Student: The target is an ester cyclase from Chloroflexota, possibly just one domain of it: MRRGDFNKKNVDALGDFLAEDIVDHNPPPNVEPGIAGIKVMFREFFAAFPDMSVQVDDLIAEGDKVVMRVTTTGTHQGDFMGIAATGKKVSFGEIHILRIADGKMAEHWGVEDQMGMMQQLGVIPS

The starting design is a 64-residue minibinder: MKKLKKVNPPEVLRAIARYVRRKNKRPTREVIREALVENGFDVSEFDKDPEFLIGNLAMFGLLV

Backbone model:
Amino acid sequence: MRRGDFNKKNVDALGDFLAEDIVDHNPPPNVEPGIAGIKVMFREFFAAFPDMSVQVDDLIAEGDKVVMRVTTTGTHQGDFMGIAATGKKVSFGEIHILRIADGKMAEHWGVEDQMGMMQQLGVIPS
Amino acid sequence: MKKLKKVNPPEVLRAIARYVRRKNKRPTREVIREALVENGFDVSEFDKDPEFLIGNLAMFGLLV
């Protein structure tokens, strides 16, 4: 299975594991709230970075929350945040906090090293 | 044995996280495999492509 096909299937199945009233505390700008907006966001991201790969650097569970620290890599091959494809590779860190309730993700907090990513794309100075 | 694709991915991720923390280990490929085995999961699909499956579980956490 190609990585691009896998990413599409994961986005399509997303609604099975997100709470219907999920709260994202760090939503991207101009995204519809809830599951529908989350799906659109990931479809756009995977279109821009079709070879996206995620490496788990740390996992912490406490109570009903899981904290993930990951390194995301990909090649910029499509429009992303108004930036035309650069062909450049990126590697950037992310930290996400997920609250799990009744087998579903009920809340999300997240931060990404967006400055590092933009520097690697050549959009801002290193 | 539980197949990874037949169980709730958020709960699988939570089980791995709890194992990693309890054993005071980093979530390397081998440690994640240990967590899956301890929690009764069939690791045959993991063994075929560990990096892809680990990426899938992590991406599921990022799909939020």

How does it sit on the target?

Tutor: The structures and binding effects are all computed, and none has been tested by experiment. The binder's first helix lays Pro9, Pro10, Leu13, Arg14 and Ala17 across target Phe17, Leu59, Val66 and Ile100. Its fourth helix and tail bring Met59, Phe60, Leu62 and Leu63 against a largely nonpolar surface that includes target Phe6, Phe42, Val54 and Met105.

Student: What happens with arginine 21 to lysine and leucine 63 to methionine?

Tutor: The modelled interaction stays about the same, so the starting design remains our reference, the design each candidate is built on and compared with. Neither residue at binder position 21 makes a steady contact. In the tail, Met63 trades target Leu14 for Ile38, Met105 and His108 and adds backbone hydrogen bonds, but contacts lost elsewhere may offset this.

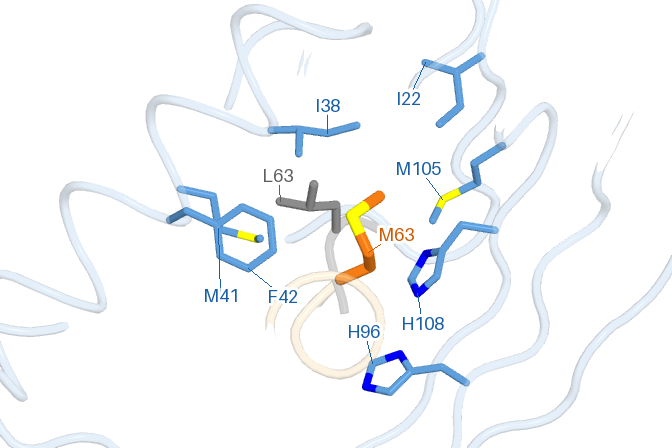
Leucine 63 (gray) to methionine (orange) near target Ile38, Phe42 and His108 (blue), with the old binder laid onto the new pose. Each close-up shows one of several predicted models, with close polar atoms joined by dashes; the text counts only contacts that most of the models share.

Student: And isoleucine 54 to valine with leucine 62 to isoleucine?

Tutor: Little change is predicted, and the reference stands. In the fourth helix, the shorter Val54 no longer reaches target Val56. Ile62 keeps target Phe42 and Val54 while exchanging Val70 and His96 for Met52.

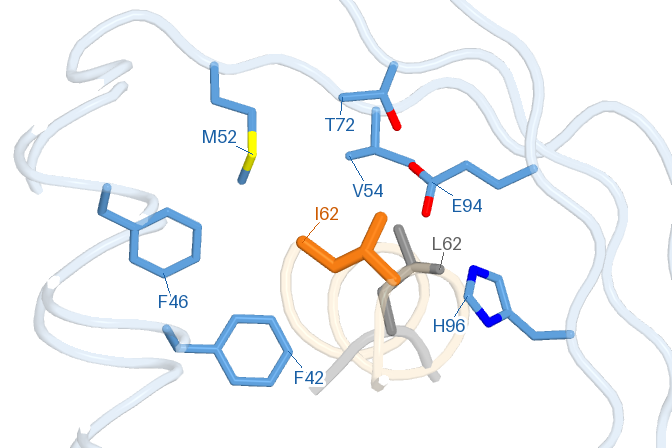
Leucine 62 to isoleucine, with target Phe42, Met52, Val54 and His96.

Student: What about alanine 17 to isoleucine, methionine 59 to serine and phenylalanine 60 to valine?

Tutor: These are expected to hurt badly and are dropped. In the reference, Ala17 fits against target Leu59, Ile60 and Ala61, Met59 meets target Phe6 and Phe46, and Phe60 meets target Phe17 and Met105. The candidate cannot be placed reliably, so crowding at 17 and lost packing at 59 and 60 are only guesses.

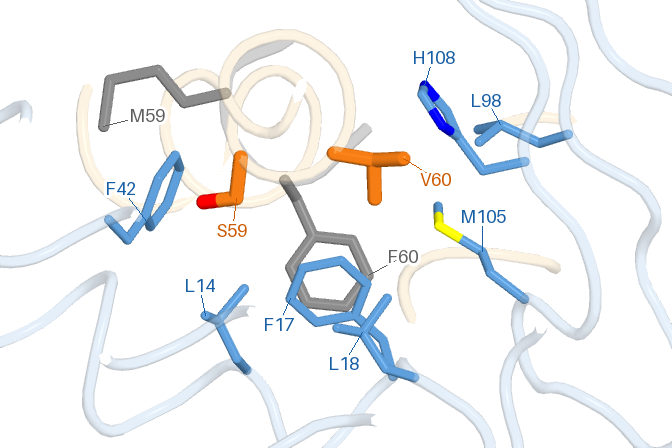
Methionine 59 to serine and phenylalanine 60 to valine, with target Phe17, Phe42 and Met105.

Student: How does alanine 17 to glycine fare alongside proline 27 to arginine?

Tutor: The modelled interaction gets weaker, so neither is kept. Glycine removes the methyl group facing target Leu59 and may loosen the helix, while arginine replaces a loop proline resting on target Asp57 and Asp58. There is no trustworthy pose to check either effect against.

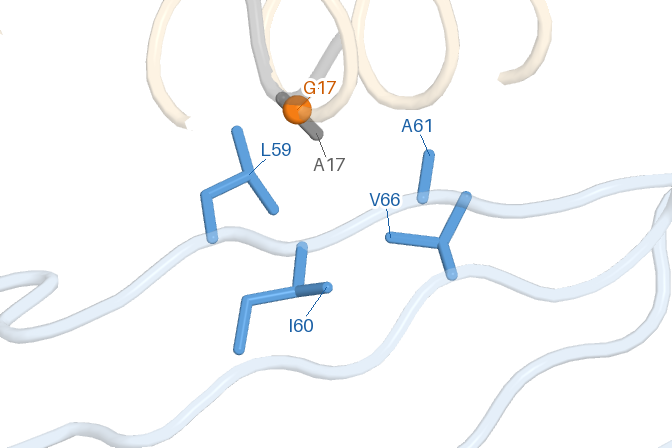
Alanine 17 to glycine, with target Leu59, Ile60, Ala61 and Val66.

Student: Take proline 10 to isoleucine, valine 20 to phenylalanine and methionine 59 to tyrosine.

Tutor: That set is expected to hurt, and the reference stays. Binder Pro10 originally lies against target Phe17, Ile100 and Met105, and Val20 only grazes target Leu59. All three replacements add bulk that may not fit, though the candidate's placement is too uncertain to tell.

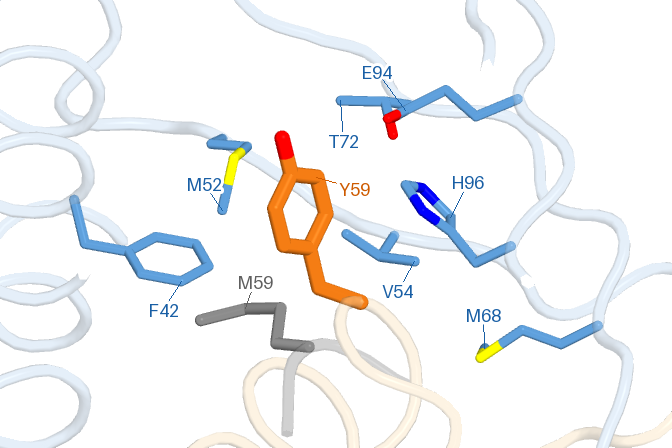
Methionine 59 to tyrosine, with target Phe42, Met52 and Val54.

Student: What of glutamate 11 to histidine, proline 27 to glutamate and leucine 62 to phenylalanine?

Tutor: The predicted interaction is far weaker, and the candidate is set aside. No dependable pose emerges. Binder Glu11 formerly touches target Gly103, Glu27 might be repelled by target Asp57 and Asp58, and Phe62 might crowd the leucine's site by target Phe42 and Val54.

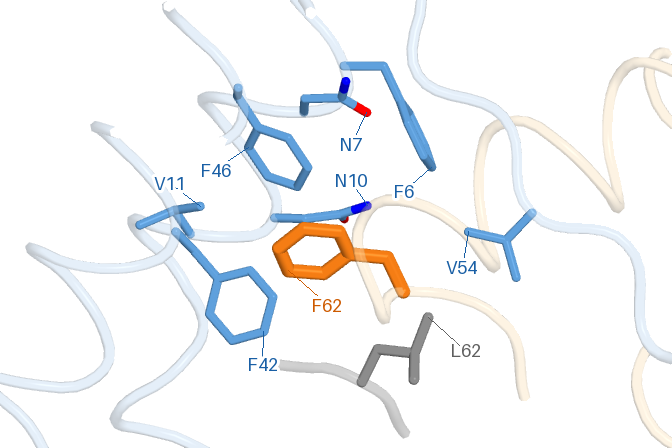
Leucine 62 to phenylalanine near target Phe6, Phe42 and Phe46, with the variant laid onto the earlier design's pose.

Student: And asparagine 56 to tyrosine with leucine 62 to valine?

Tutor: The prediction is roughly level, leaving the reference in place. Tyr56 replaces a hydrogen bond to target Asn10 with packing. Val62 loses target Phe42 and Glu94 but retains Val54, Val70 and His96, which suggests a full leucine is dispensable.

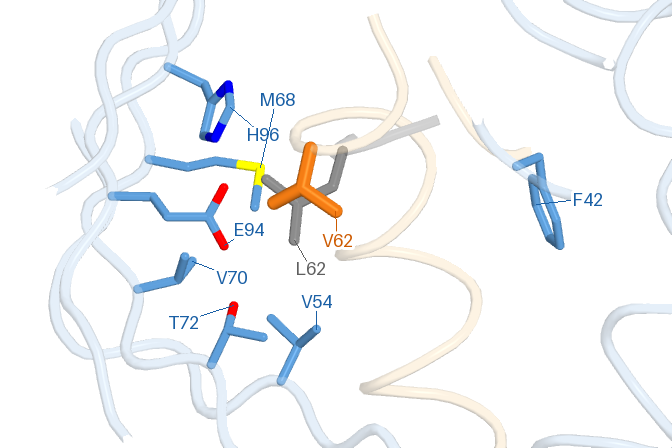
Leucine 62 to valine, with target Val54, Val70 and His96.

Student: What do arginine 14 to leucine and valine 64 to threonine do?

Tutor: The modelled interaction gets stronger, and this becomes the reference. Binder Leu14 meets target Val66 and Ile100 as the arginine does, and the terminal Thr64 keeps target His108. Leucine plausibly suits that nonpolar patch better than a charged residue, but the two substitutions cannot be credited separately.

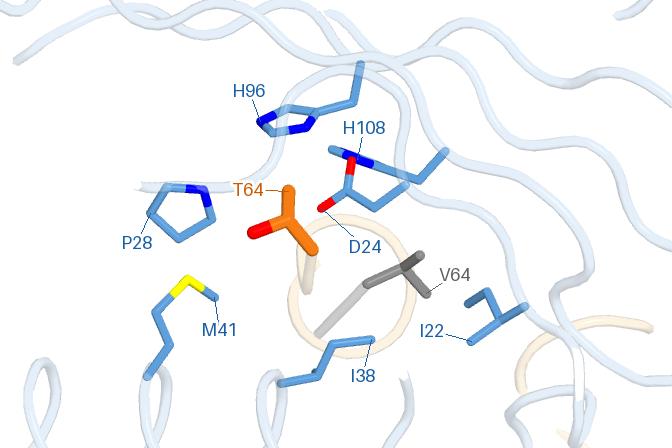
Valine 64 to threonine, with target Ile38, Met41 and His108.

Student: How about arginine 18 to alanine, phenylalanine 60 to leucine and leucine 62 to isoleucine?

Tutor: Together they are expected to hurt, so none carries forward. In the first helix, Ala18 loses the arginine's hydrogen bond to the backbone of target Gly63. Leu60 meets target Met105 in place of the ring's partners, Asn10, Leu14 and Phe17. Ile62 also appears in an earlier neutral candidate, making the other two likelier causes.

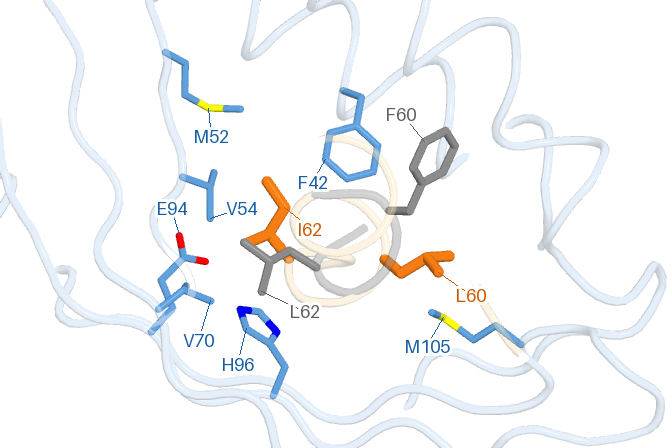
Leucine 62 to isoleucine and phenylalanine 60 to leucine, with target Phe42, His96 and Met105.

Student: And arginine 18 to glutamine with glycine 55 to isoleucine?

Tutor: Predicted binding weakens, and the reference holds. Gln18 also lacks the hydrogen bond to target Gly63. Ile55 merely brushes the target around Met52 and Val54, while its neighbour Ile54 comes off target Val56.

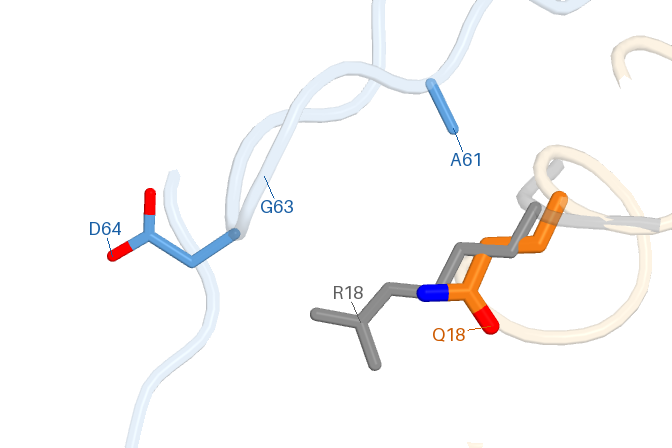
Arginine 18 to glutamine, with target Ala61, Gly63 and Asp64.

Student: What follows from proline 9 to valine and phenylalanine 52 to glutamine?

Tutor: A weaker modelled interaction, so both are discarded. Val9 still meets target Phe17, though binder Asn8 no longer does. Gln52 keeps target Phe6 but loses Arg3, and a polar amide may be a poorer partner for that ring.

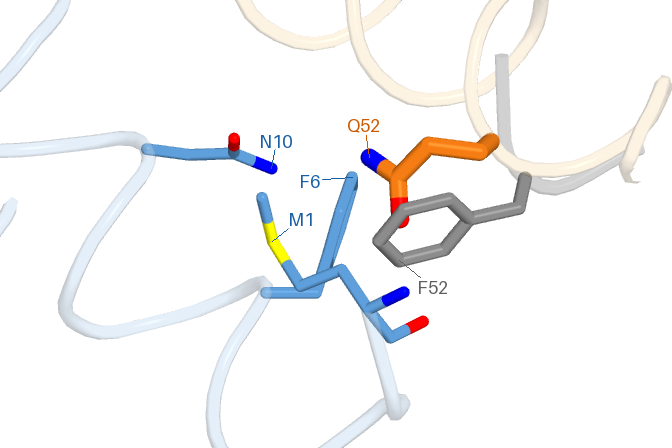
Phenylalanine 52 to glutamine near target Met1, Phe6 and Asn10, with the old binder laid onto the new pose.

Student: Consider lysine 6 to proline, proline 10 to alanine and leucine 62 to serine.

Tutor: These are expected to help, and all three enter the reference. Binder position 6 has no steady contact either way. Ala10 keeps target Lys104 and gains Ile100, leaving Phe17, Gly103 and Met105. Ser62 gives up target Val54, Met68 and Val70, but its backbone now hydrogen-bonds to target His96, and binder Phe60 gains target Leu18 and Met105. Perhaps the smaller residues let the helices settle differently.

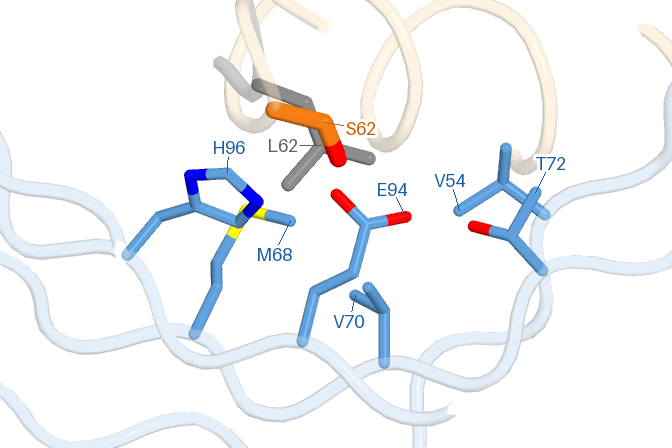
Leucine 62 to serine, with target Val54, Val70 and His96.

Student: What about proline 27 to leucine, asparagine 56 to aspartate and glycine 61 to leucine?

Tutor: The modelled interaction gets much weaker, and the reference is unchanged. Leu27 keeps the proline's partners, while Asp56 loses a hydrogen bond to the backbone of target Phe6. Leu61 presses against target Met68, Leu98 and Met105, which the glycine only skims, but binder Phe60 loses target Leu18 and Met105. The new side chain may be displacing its neighbour.

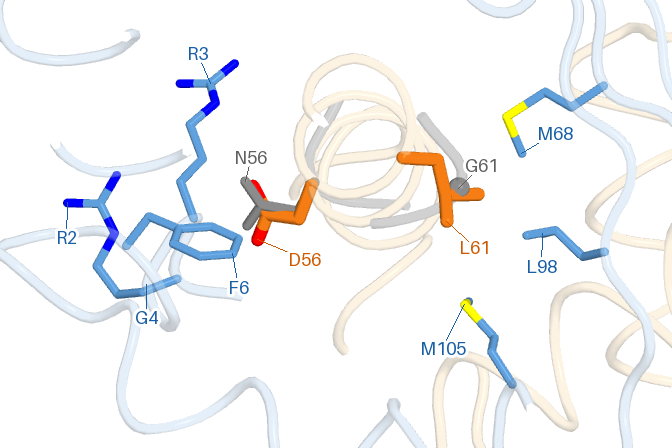
Glycine 61 to leucine and asparagine 56 to aspartate, with target Phe6, Met68, Leu98 and Met105.

Student: And glutamate 45 to aspartate, phenylalanine 52 to glutamate and glycine 61 to phenylalanine?

Tutor: This combination is expected to hurt and is not kept. Asp45, in the third helix, gains a salt bridge to target Arg3, and Phe61 reaches target Phe17, Leu98 and Met105. However, Glu52 loses the ring's contacts with target Arg2 and Asn7, and binder Leu13 and Leu14 lose target Met68 and Val66 respectively. Those losses may outweigh the gains.

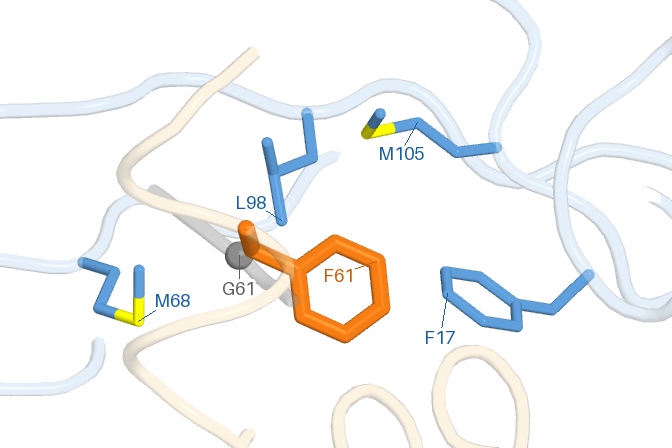
Glycine 61 to phenylalanine, with target Phe17, Met68, Leu98 and Met105.

Student: How do proline 27 to leucine, lysine 48 to arginine and alanine 58 to glycine fare?

Tutor: They strengthen the modelled interaction, giving a new reference. Leu27 lies on target Val56, Asp58 and Leu59 like the proline, Arg48 has no steady partner, and Gly58 eases off target Val54. Binder Ile54 regains target Val56, but the contacts do not clearly explain the gain. Leu27 also belongs to a candidate predicted to be much weaker, so the accompanying substitutions matter.

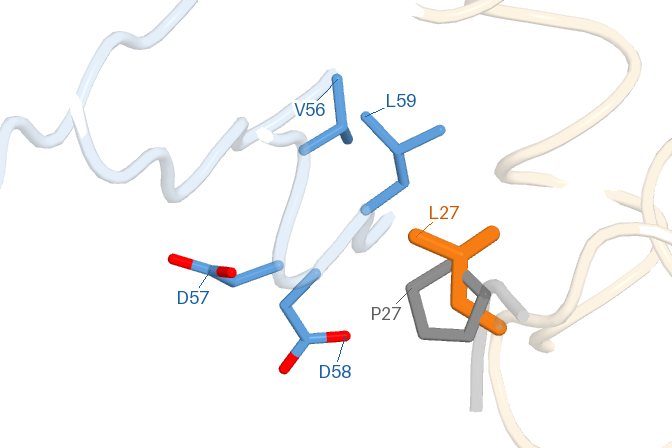
Proline 27 to leucine, with target Val56, Asp57, Asp58 and Leu59.

Student: What happens with arginine 21 to lysine and leucine 53 to phenylalanine?

Tutor: The pair is expected to help and joins the reference. Where the arginine only brushes target Ala61, Lys21 forms a salt bridge with target Glu62. Binder position 53 has no steady target contact before or after. The bridge is a plausible cause, but the same lysine makes none in the first candidate, and Phe53 could act through the binder's own fold.

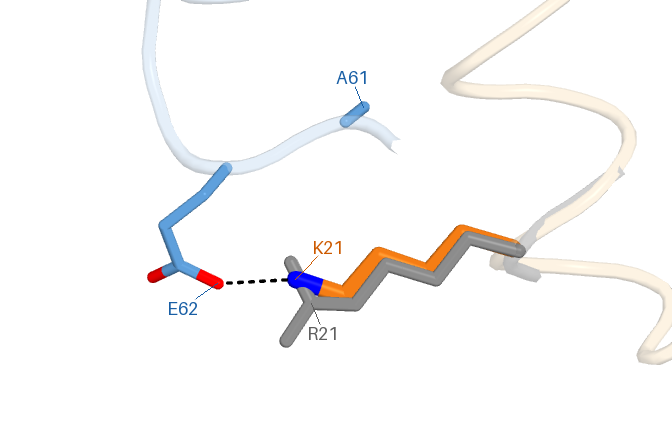
Arginine 21 to lysine, with target Ala61 and Glu62.

Student: And leucine 14 to alanine with leucine 63 to phenylalanine?

Tutor: The modelled interaction weakens, so neither is adopted. Ala14 hardly reaches target Val66 and Ile100, and binder Arg18 loses its hydrogen bond to target Gly63. Phe63 moves from target Ile38, Met105 and His108 to Met41, Phe42, Phe45 and Met52. Either substitution could be responsible.

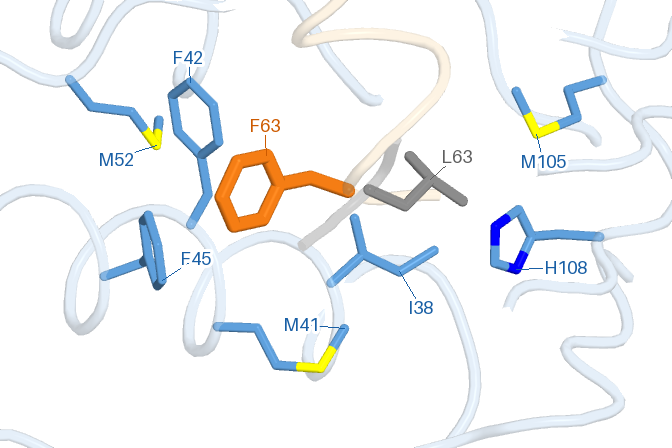
Leucine 63 to phenylalanine, with target Ile38, Met41, Phe42 and Phe45.

Student: Which design comes out best overall?

Tutor: The reference that gains Lys21 and Phe53, with a confidently modelled interface and a predicted interaction far stronger than at the start. It also carries Pro6, Ala10, Leu14, Leu27, Arg48, Gly58, Ser62 and Thr64.

Its sequence is: MKKLKPVNPAEVLLAIARYVKRKNKRLTREVIREALVENGFDVSEFDRDPEFFIGNLGMFGSLT

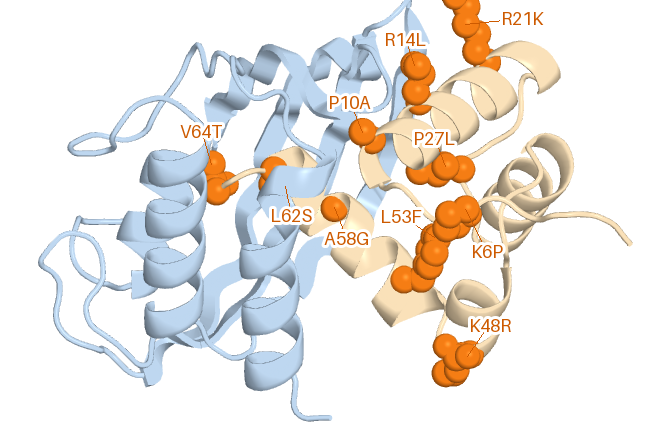
The whole final complex, with the target pale blue, the binder pale orange and side chains that differ from the start as orange spheres.

Student: So what does this target want from a binder?

Tutor: Since substitutions come in groups, each preference is an inference. Along the binder's first helix, the predictions favor a nonpolar face, with Leu13, Leu14, Ile16 and a small Ala17 over target Leu59, Val66 and Ile100. Beside it they favor long, positive side chains, Arg18 reaching the backbone of target Gly63 and Lys21 pairing with target Glu62.

In the fourth helix and tail, they favor aromatic rings at 52 and 60, against target Phe6 and Phe17 respectively, with Met59 on target Phe42 and leucine or methionine at 63. Position 62 can be small, with its backbone bonding to target His96. They disfavor candidates that put bulk on binder Gly55 or Gly61, a charge at 27, a polar residue at 52 or a ring at 62, and those that replace Ala17 or Met59, shrink Arg18 or Phe60, or trim Leu14 to alanine.